Mutating a minibinder against an oyster F5/8 type C domain

The binder covered a patch of β-strands and neighbouring loops on an F5/8 type C domain-containing protein from Crassostrea gigas. This surface mixed aliphatic and aromatic side chains with a few charged ones. The 66-residue binder lay across it with two helices and the loop and strand between them. All structures and effects reported here were computed, not measured.

Target: MEWKTTAALNKRPLVSSVYSNNTSKWSPDFATDGVISIQAVHIFHSQLEPTPWIMVDLVNMSKISFVRVFVRIDTFGERFHDVIYEISNNTSTYEQFGFFRGPAVNGQVVEICCGSPDVGQYVRLRVTQGSNNSLNIAELEIFSV

Starting binder: VSNLSPAERRRLQRLAANRVIRAEAERVIRESGGARQYDPGEEQRPYPLDLPALLAEVERAKAEIQ

Folding the sequences together gives this model.
Amino acid sequence: MEWKTTAALNKRPLVSSVYSNNTSKWSPDFATDGVISIQAVHIFHSQLEPTPWIMVDLVNMSKISFVRVFVRIDTFGERFHDVIYEISNNTSTYEQFGFFRGPAVNGQVVEICCGSPDVGQYVRLRVTQGSNNSLNIAELEIFSV
Amino acid sequence: VSNLSPAERRRLQRLAANRVIRAEAERVIRESGGARQYDPGEEQRPYPLDLPALLAEVERAKAEIQ
């Protein structure tokens, strides 16, 4: 098996919501379990809402090299758009370190490298445009130095 | 390989699919120059995958799980 361990692997993210509250199908854990689903299930899927988000607690202060997202593969890749990448030491004040305009396409792999600030414990991805969004992620990887 | 329960077969099929998807993603990133360090000011590297070819390869890999 030739996959790289990321700081997000097996971390249990917090999220704004889970579609239909059905964690067996759409839990945020599917975004960080190291397994990329090609189906509509076993991916992270938020409710339809204005500003869906996912946050990973890296446990330790980390210097971020880049963030990789495997966008939903089966359909609705365009839901990944206008995503701000934020970092925090305390979950109360976040600072932006990246942005993906999008929209993505199905199965796109998006890497965002960190500007400043690039040190923190909590990494959050948040959709910032539109009134009826949903965040869908097949896998989220956070590479630290 | 011995007798697989339906659940274990599905688990192995998911792992096989994952291996194929990751290998293709890594190939695309490598061929697009992703091995080099990010340049100052470079914010993103979007990598679209060839989904028809990828999904066909995934199905072949899953079919090898008995």

Each trial was made on the parent sequence, meaning the best design up to that point, and compared with it. Mutated residues belong to the binder, and the residues they contact belong to the target.

1. Q44M+L49Q changed Gln44, a strand residue lying against Phe100, and Leu49, a loop residue resting on Gly107 and Val109. Afterwards the binder was predicted to bind far more loosely. It could no longer be placed reliably on the target. A polar amide may be a poor substitute for leucine beside Val109, although Met44 could share the blame.

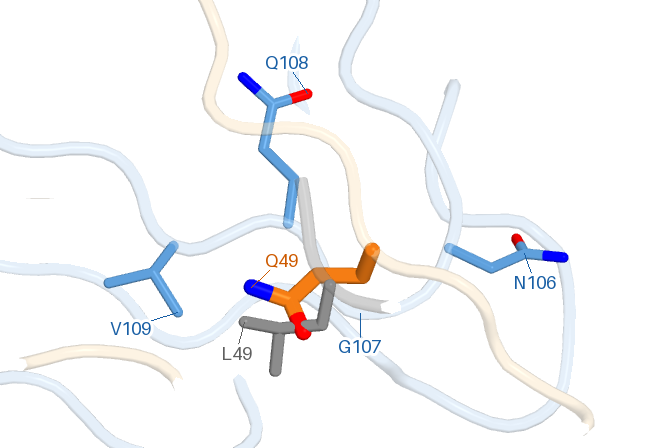
L49Q near target Asn106, Gly107, Gln108 and Val109, with the old side chain gray, the new one orange and target residues blue. Here and below, any dashes link polar atoms that lie close in one sampled model; the description keeps to bonds found in a majority of the models.

2. Y47Q+V58F replaced Tyr47 in the strand, which grazed Val109, and Val58 in helix 2, which just reached Ile38. Against the parent sequence, predicted binding was much weaker. No dependable pose emerged, and such light original contacts did not explain so large a loss.

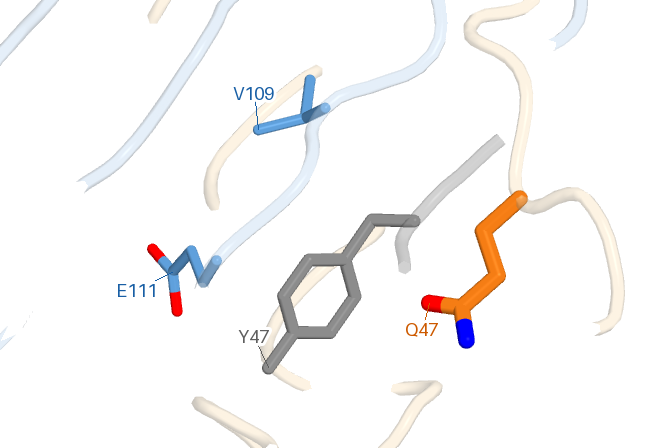
Y47Q with target Val109 and Glu111.

3. Y38R+Q44E altered Tyr38, a loop residue brushing Glu111 and Cys113, and Gln44, which sat on Phe100. Predicted affinity stayed about level, and the parent sequence was kept. Arg38 skimmed Cys113, while Glu44 left Phe100 for faint contacts along Val109 to Ile112. Apparently neither original side chain was indispensable in this pose.

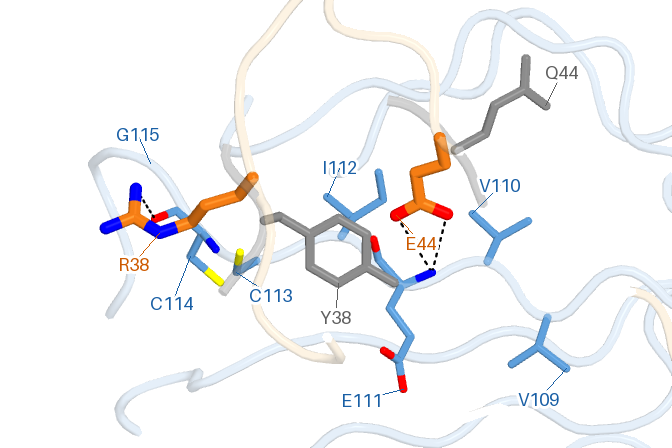
Q44E and Y38R with target Val109 through Gly115, the old binder overlaid on the new pose.

4. N18D+R45L changed Asn18 in helix 1, hydrogen-bonded to the backbone of Gly34 and Ile36, and Arg45, a strand residue with no lasting contact. The pair was predicted to impair binding. Asp18 kept only the Ile36 bond, and Leu45 grazed Gln108. Elsewhere, binder Arg36 gained a backbone bond to Cys113 and binder Tyr38 met Phe99. Asparagine can both donate and accept hydrogen bonds, whereas aspartate only accepts, which may explain the lost Gly34 bond.

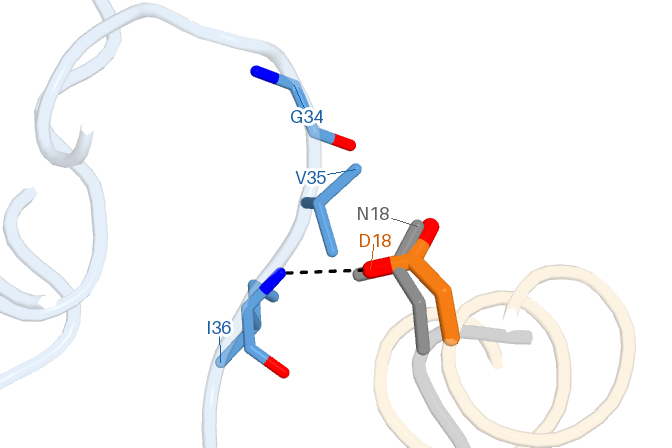
N18D beside target Gly34, Val35 and Ile36.

5. R22D+Q44Y replaced Gln44, on Phe100, and Arg22 in helix 1, which lay against Trp3 and Ile36, bonded to the Gly34 backbone and formed a salt bridge with Glu141. The variant was expected to bind far less avidly than the parent sequence. It found no convincing pose. A short acid facing Glu141 would trade attraction for repulsion, a plausible cause, though Tyr44 was not tested alone.

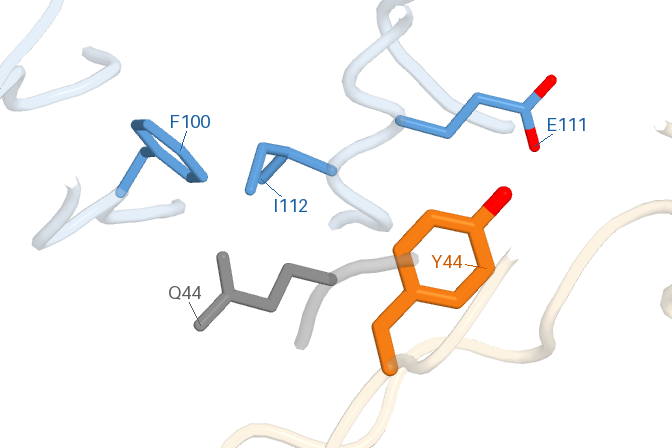
Q44Y with target Phe100, Glu111 and Ile112, the variant overlaid on the earlier design's pose.

6. N18F+E43F put aromatic rings in place of Asn18, with its two bonds to the target backbone, and Glu43, a loop residue without a stable contact. With these mutations, the modelled binder held on much more loosely, and its position became uncertain. A phenyl ring cannot reproduce the amide's hydrogen bonds and might also crowd the Gly34–Ile36 loop.

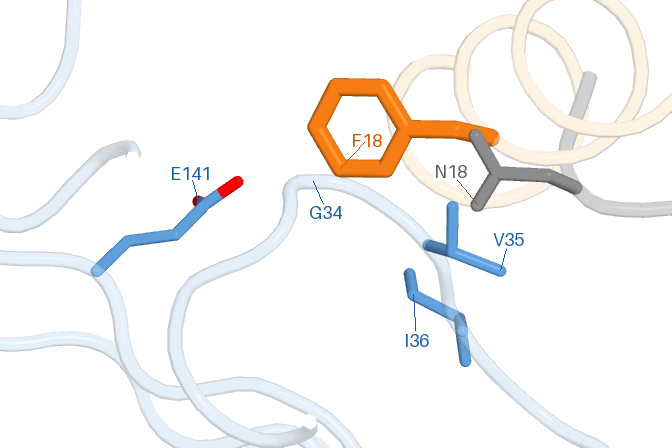
N18F with target Gly34, Val35, Ile36 and Glu141.

7. L55F+I65V changed two helix 2 residues: Leu55, which leaned on Ile38, and Ile65, which had no persistent contact. Compared with the parent sequence, predicted binding was stronger, and both mutations were carried forward. Phe55 kept Ile38 and also reached Ile73, while Val65 stayed clear of the target. A larger ring spanning two isoleucines was the likelier explanation, although the mutations were not separated.

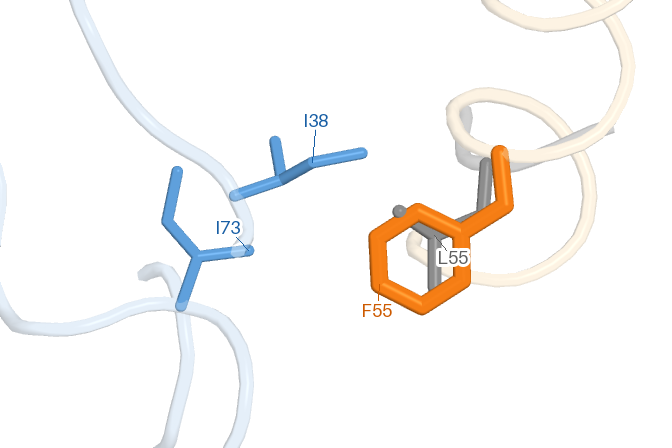
L55F with target Ile38 and Ile73.

8. A35L+R36K altered adjacent loop residues. Ala35 nestled against Phe66, Glu111 and Cys113 and bonded to Glu111 through its backbone, while Arg36 made a main-chain bond with the same glutamate. Computed affinity moved downward. Leu35 kept the three packing partners, but both hydrogen bonds disappeared and Lys36 only brushed Glu111 and Cys113. Leucine's extra bulk may have lifted the loop away.

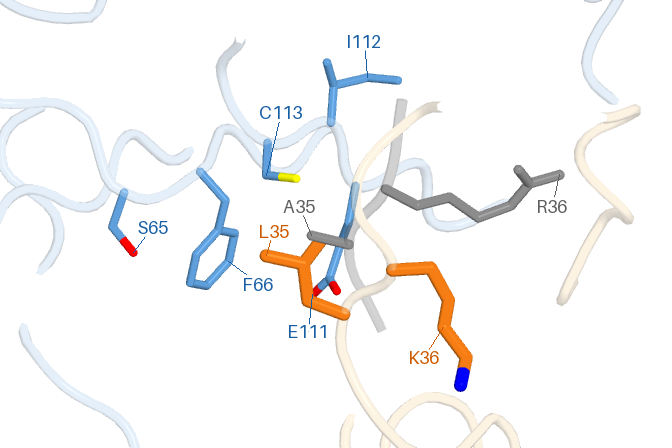
A35L and R36K with target Ser65, Phe66, Glu111, Ile112 and Cys113.

9. Q44K+Y47F changed Gln44, which now lay on Phe100 and Arg101 and bonded to the backbone of Arg101 and Gly102, and Tyr47, lightly touching Gln108 and Val109. The model suggested that this impaired binding. Neither new residue held a consistent contact. Lysine may have been unwelcome beside the positively charged Arg101, and losing the tyrosine hydroxyl could also have mattered.

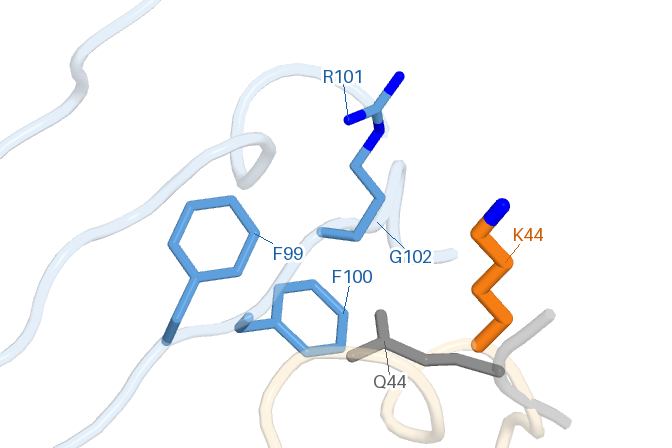
Q44K with target Phe99, Phe100, Arg101 and Gly102.

10. A25L+P48H replaced Ala25 in helix 1, which touched Phe70, and Pro48 in the strand, which rested on Val105. The variant was predicted to bind far more avidly and became the parent sequence. The pose shifted, with Leu25 contacting Arg68, Phe70 and Val109, and His48 lying against Gln108. Binder Ile29 lost Arg68, Val109 and Glu111, while binder Tyr38 settled onto Phe66 and Cys113 and hydrogen-bonded to Glu111. Leucine probably filled space that alanine left empty, and replacing proline, which lacks a backbone NH, may have eased strand pairing. Either or both could account for the gain.

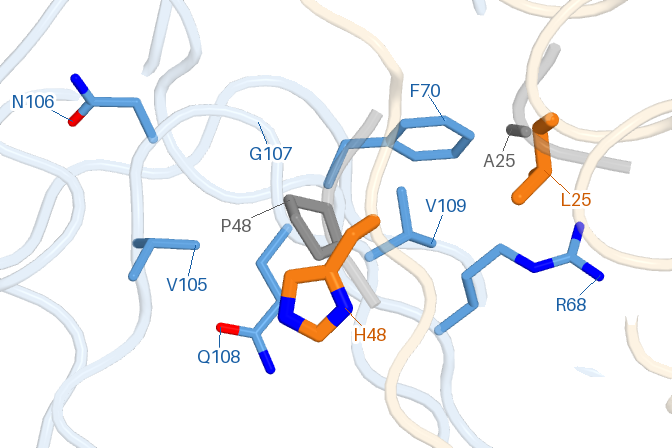
A25L and P48H with target Arg68, Phe70 and Val105 through Val109.

11. L15K+L25V changed two helix 1 residues: Leu15, at the fringe of Val35, and Leu25, set against Arg68, Phe70 and Val109. Afterwards the binder was expected to bind far more loosely. Lys15 made no lasting contact, and Val25, like the earlier alanine, reached only Phe70. In the shifted pose, binder Tyr47 packed against Val109, but binder Arg22 lost Gly34 and binder Tyr38 lost Phe66 and Cys114. Position 25 seemed to need leucine's reach, though Lys15 may have contributed.

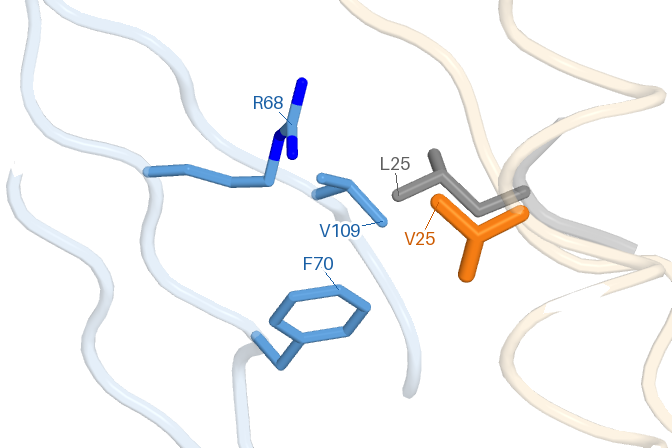
L25V with target Arg68, Phe70 and Val109.

12. I21F+Y47M replaced Ile21 in helix 1, packed against Ile36 and Ile38, and Tyr47, which now paired with the Val109 backbone and lay over Glu111. Relative to the parent sequence, computed binding was much weaker. No trustworthy pose remained. Phenylalanine may have been too large beside the two isoleucines, or methionine a poor stand-in for the tyrosine ring.

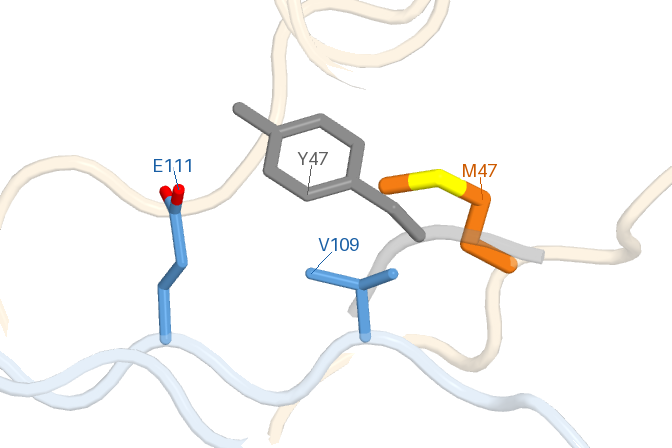
Y47M with target Val109 and Glu111.

13. Y47V+H48Q altered Tyr47, engaged with Val109 and Glu111, and His48, which lay on Gln108. Predicted affinity fell steeply. Val47 kept the backbone bond but packed on Val109 instead of Glu111, and Gln48 bonded to the Asn106 backbone. The binder's loop rearranged: its Arg36 gained a salt bridge to Glu111 and its Gly41 gained backbone bonds to Phe99 and Cys113, while its Tyr38 lost Glu111 and Cys114 and its Glu43 lost Cys113. The new polar contacts apparently did not compensate for those lost.

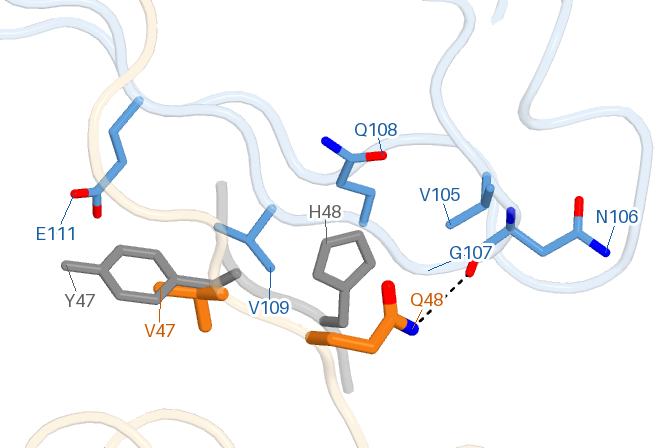
Y47V and H48Q with target Val105 through Val109 and Glu111.

14. Y38I+F55V removed two rings: Tyr38, which covered Phe66, Cys113 and Cys114 and bonded to Glu111, and Phe55, which spanned Ile38 and Ile73. The pair was predicted to impair binding severely. The new isoleucine made no stable contact, and Val55 merely grazed target Ile38. As the pose moved, binder Leu25 lost Arg68 and Val109, and binder Arg22 left Gly34 and approached the like-charged Arg68. New contacts from binder Ile29 to Val109 and binder Tyr47 to Gly107 seemingly could not replace the aromatic packing.

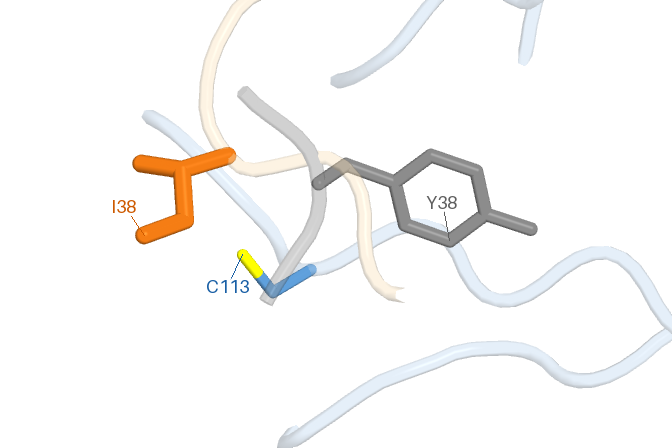
Y38I with target Cys113, the old binder overlaid on the new pose.

15. R14H+F55V changed Arg14 in helix 1, in glancing contact with Val35 and His42, and Phe55, on Ile38 and Ile73. This variant was expected to bind much less avidly than the parent sequence. His14 packed on Val35, while Val55 retained only Ile38. The pose shifted again, with binder Arg22 leaving Gly34 and nearing Arg68, and binder Tyr38 losing Phe66 and Cys114. Two similar outcomes sharing F55V pointed to valine being too small here, without proving it.

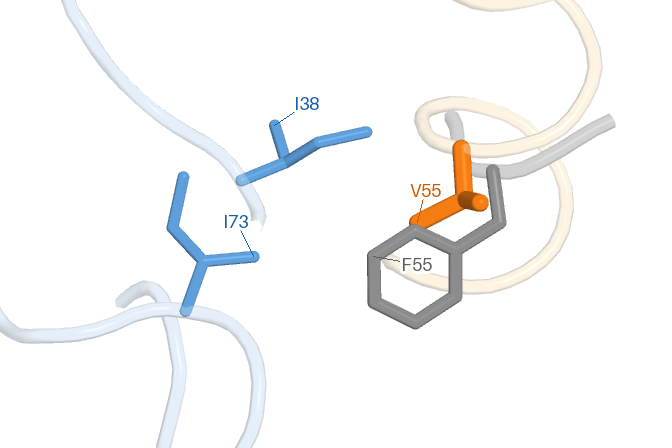
F55V with target Ile38 and Ile73.

16. R22H+Y47R replaced Arg22, which engaged Gly34, Ile36 and Glu141, and Tyr47, which contacted Val109 and Glu111. After these mutations, the binder was predicted to bind far more loosely, and it had no well-defined pose. Histidine is shorter than arginine and mostly neutral, so it probably could not maintain the salt bridge. Losing the tyrosine may have added to the damage.

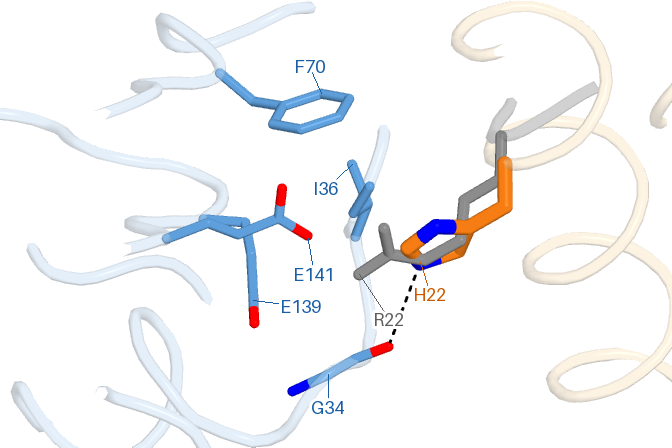
R22H with target Gly34, Ile36, Phe70, Glu139 and Glu141.

The best design came from trial 10 and carried A25L+P48H+L55F+I65V. It had a confidently modelled interface and was predicted to bind far better than the starting binder.

Final binder: VSNLSPAERRRLQRLAANRVIRAELERVIRESGGARQYDPGEEQRPYHLDLPALFAEVERAKAEVQ

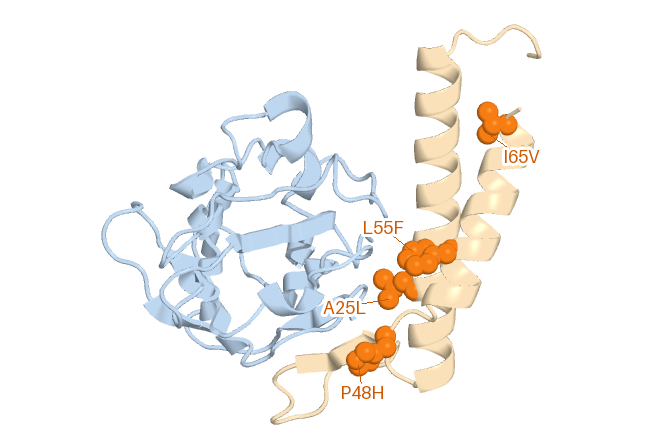
The final complex, with the target pale blue, the binder pale orange and side chains differing from the start shown as orange spheres.

Because mutations came in pairs, individual preferences remain inferences. In helix 1, the predictions favored an amide at position 18 for the target's Gly34–Ile36 backbone, isoleucine at 21 against Ile36 and Ile38, and a long positive side chain at 22 for Glu141. They also favored leucine at 25, reaching Arg68, Phe70 and Val109, and, in helix 2, phenylalanine at 55 across Ile38 and Ile73.

Between the helices, the favored design placed Tyr38 over the target's Phe66, Cys113 and Cys114, with a hydrogen bond to Glu111. Binder Glu43, Arg45 and Tyr47 paired backbone to backbone with Cys113, Glu111 and Val109, respectively, followed by binder His48 on Gln108 and Leu49 on Val109. The predictions argued against shrinking positions 25 or 55, adding bulk at 18, 21 or 35, making 49 polar, removing the positive charge at 22, or replacing Tyr47.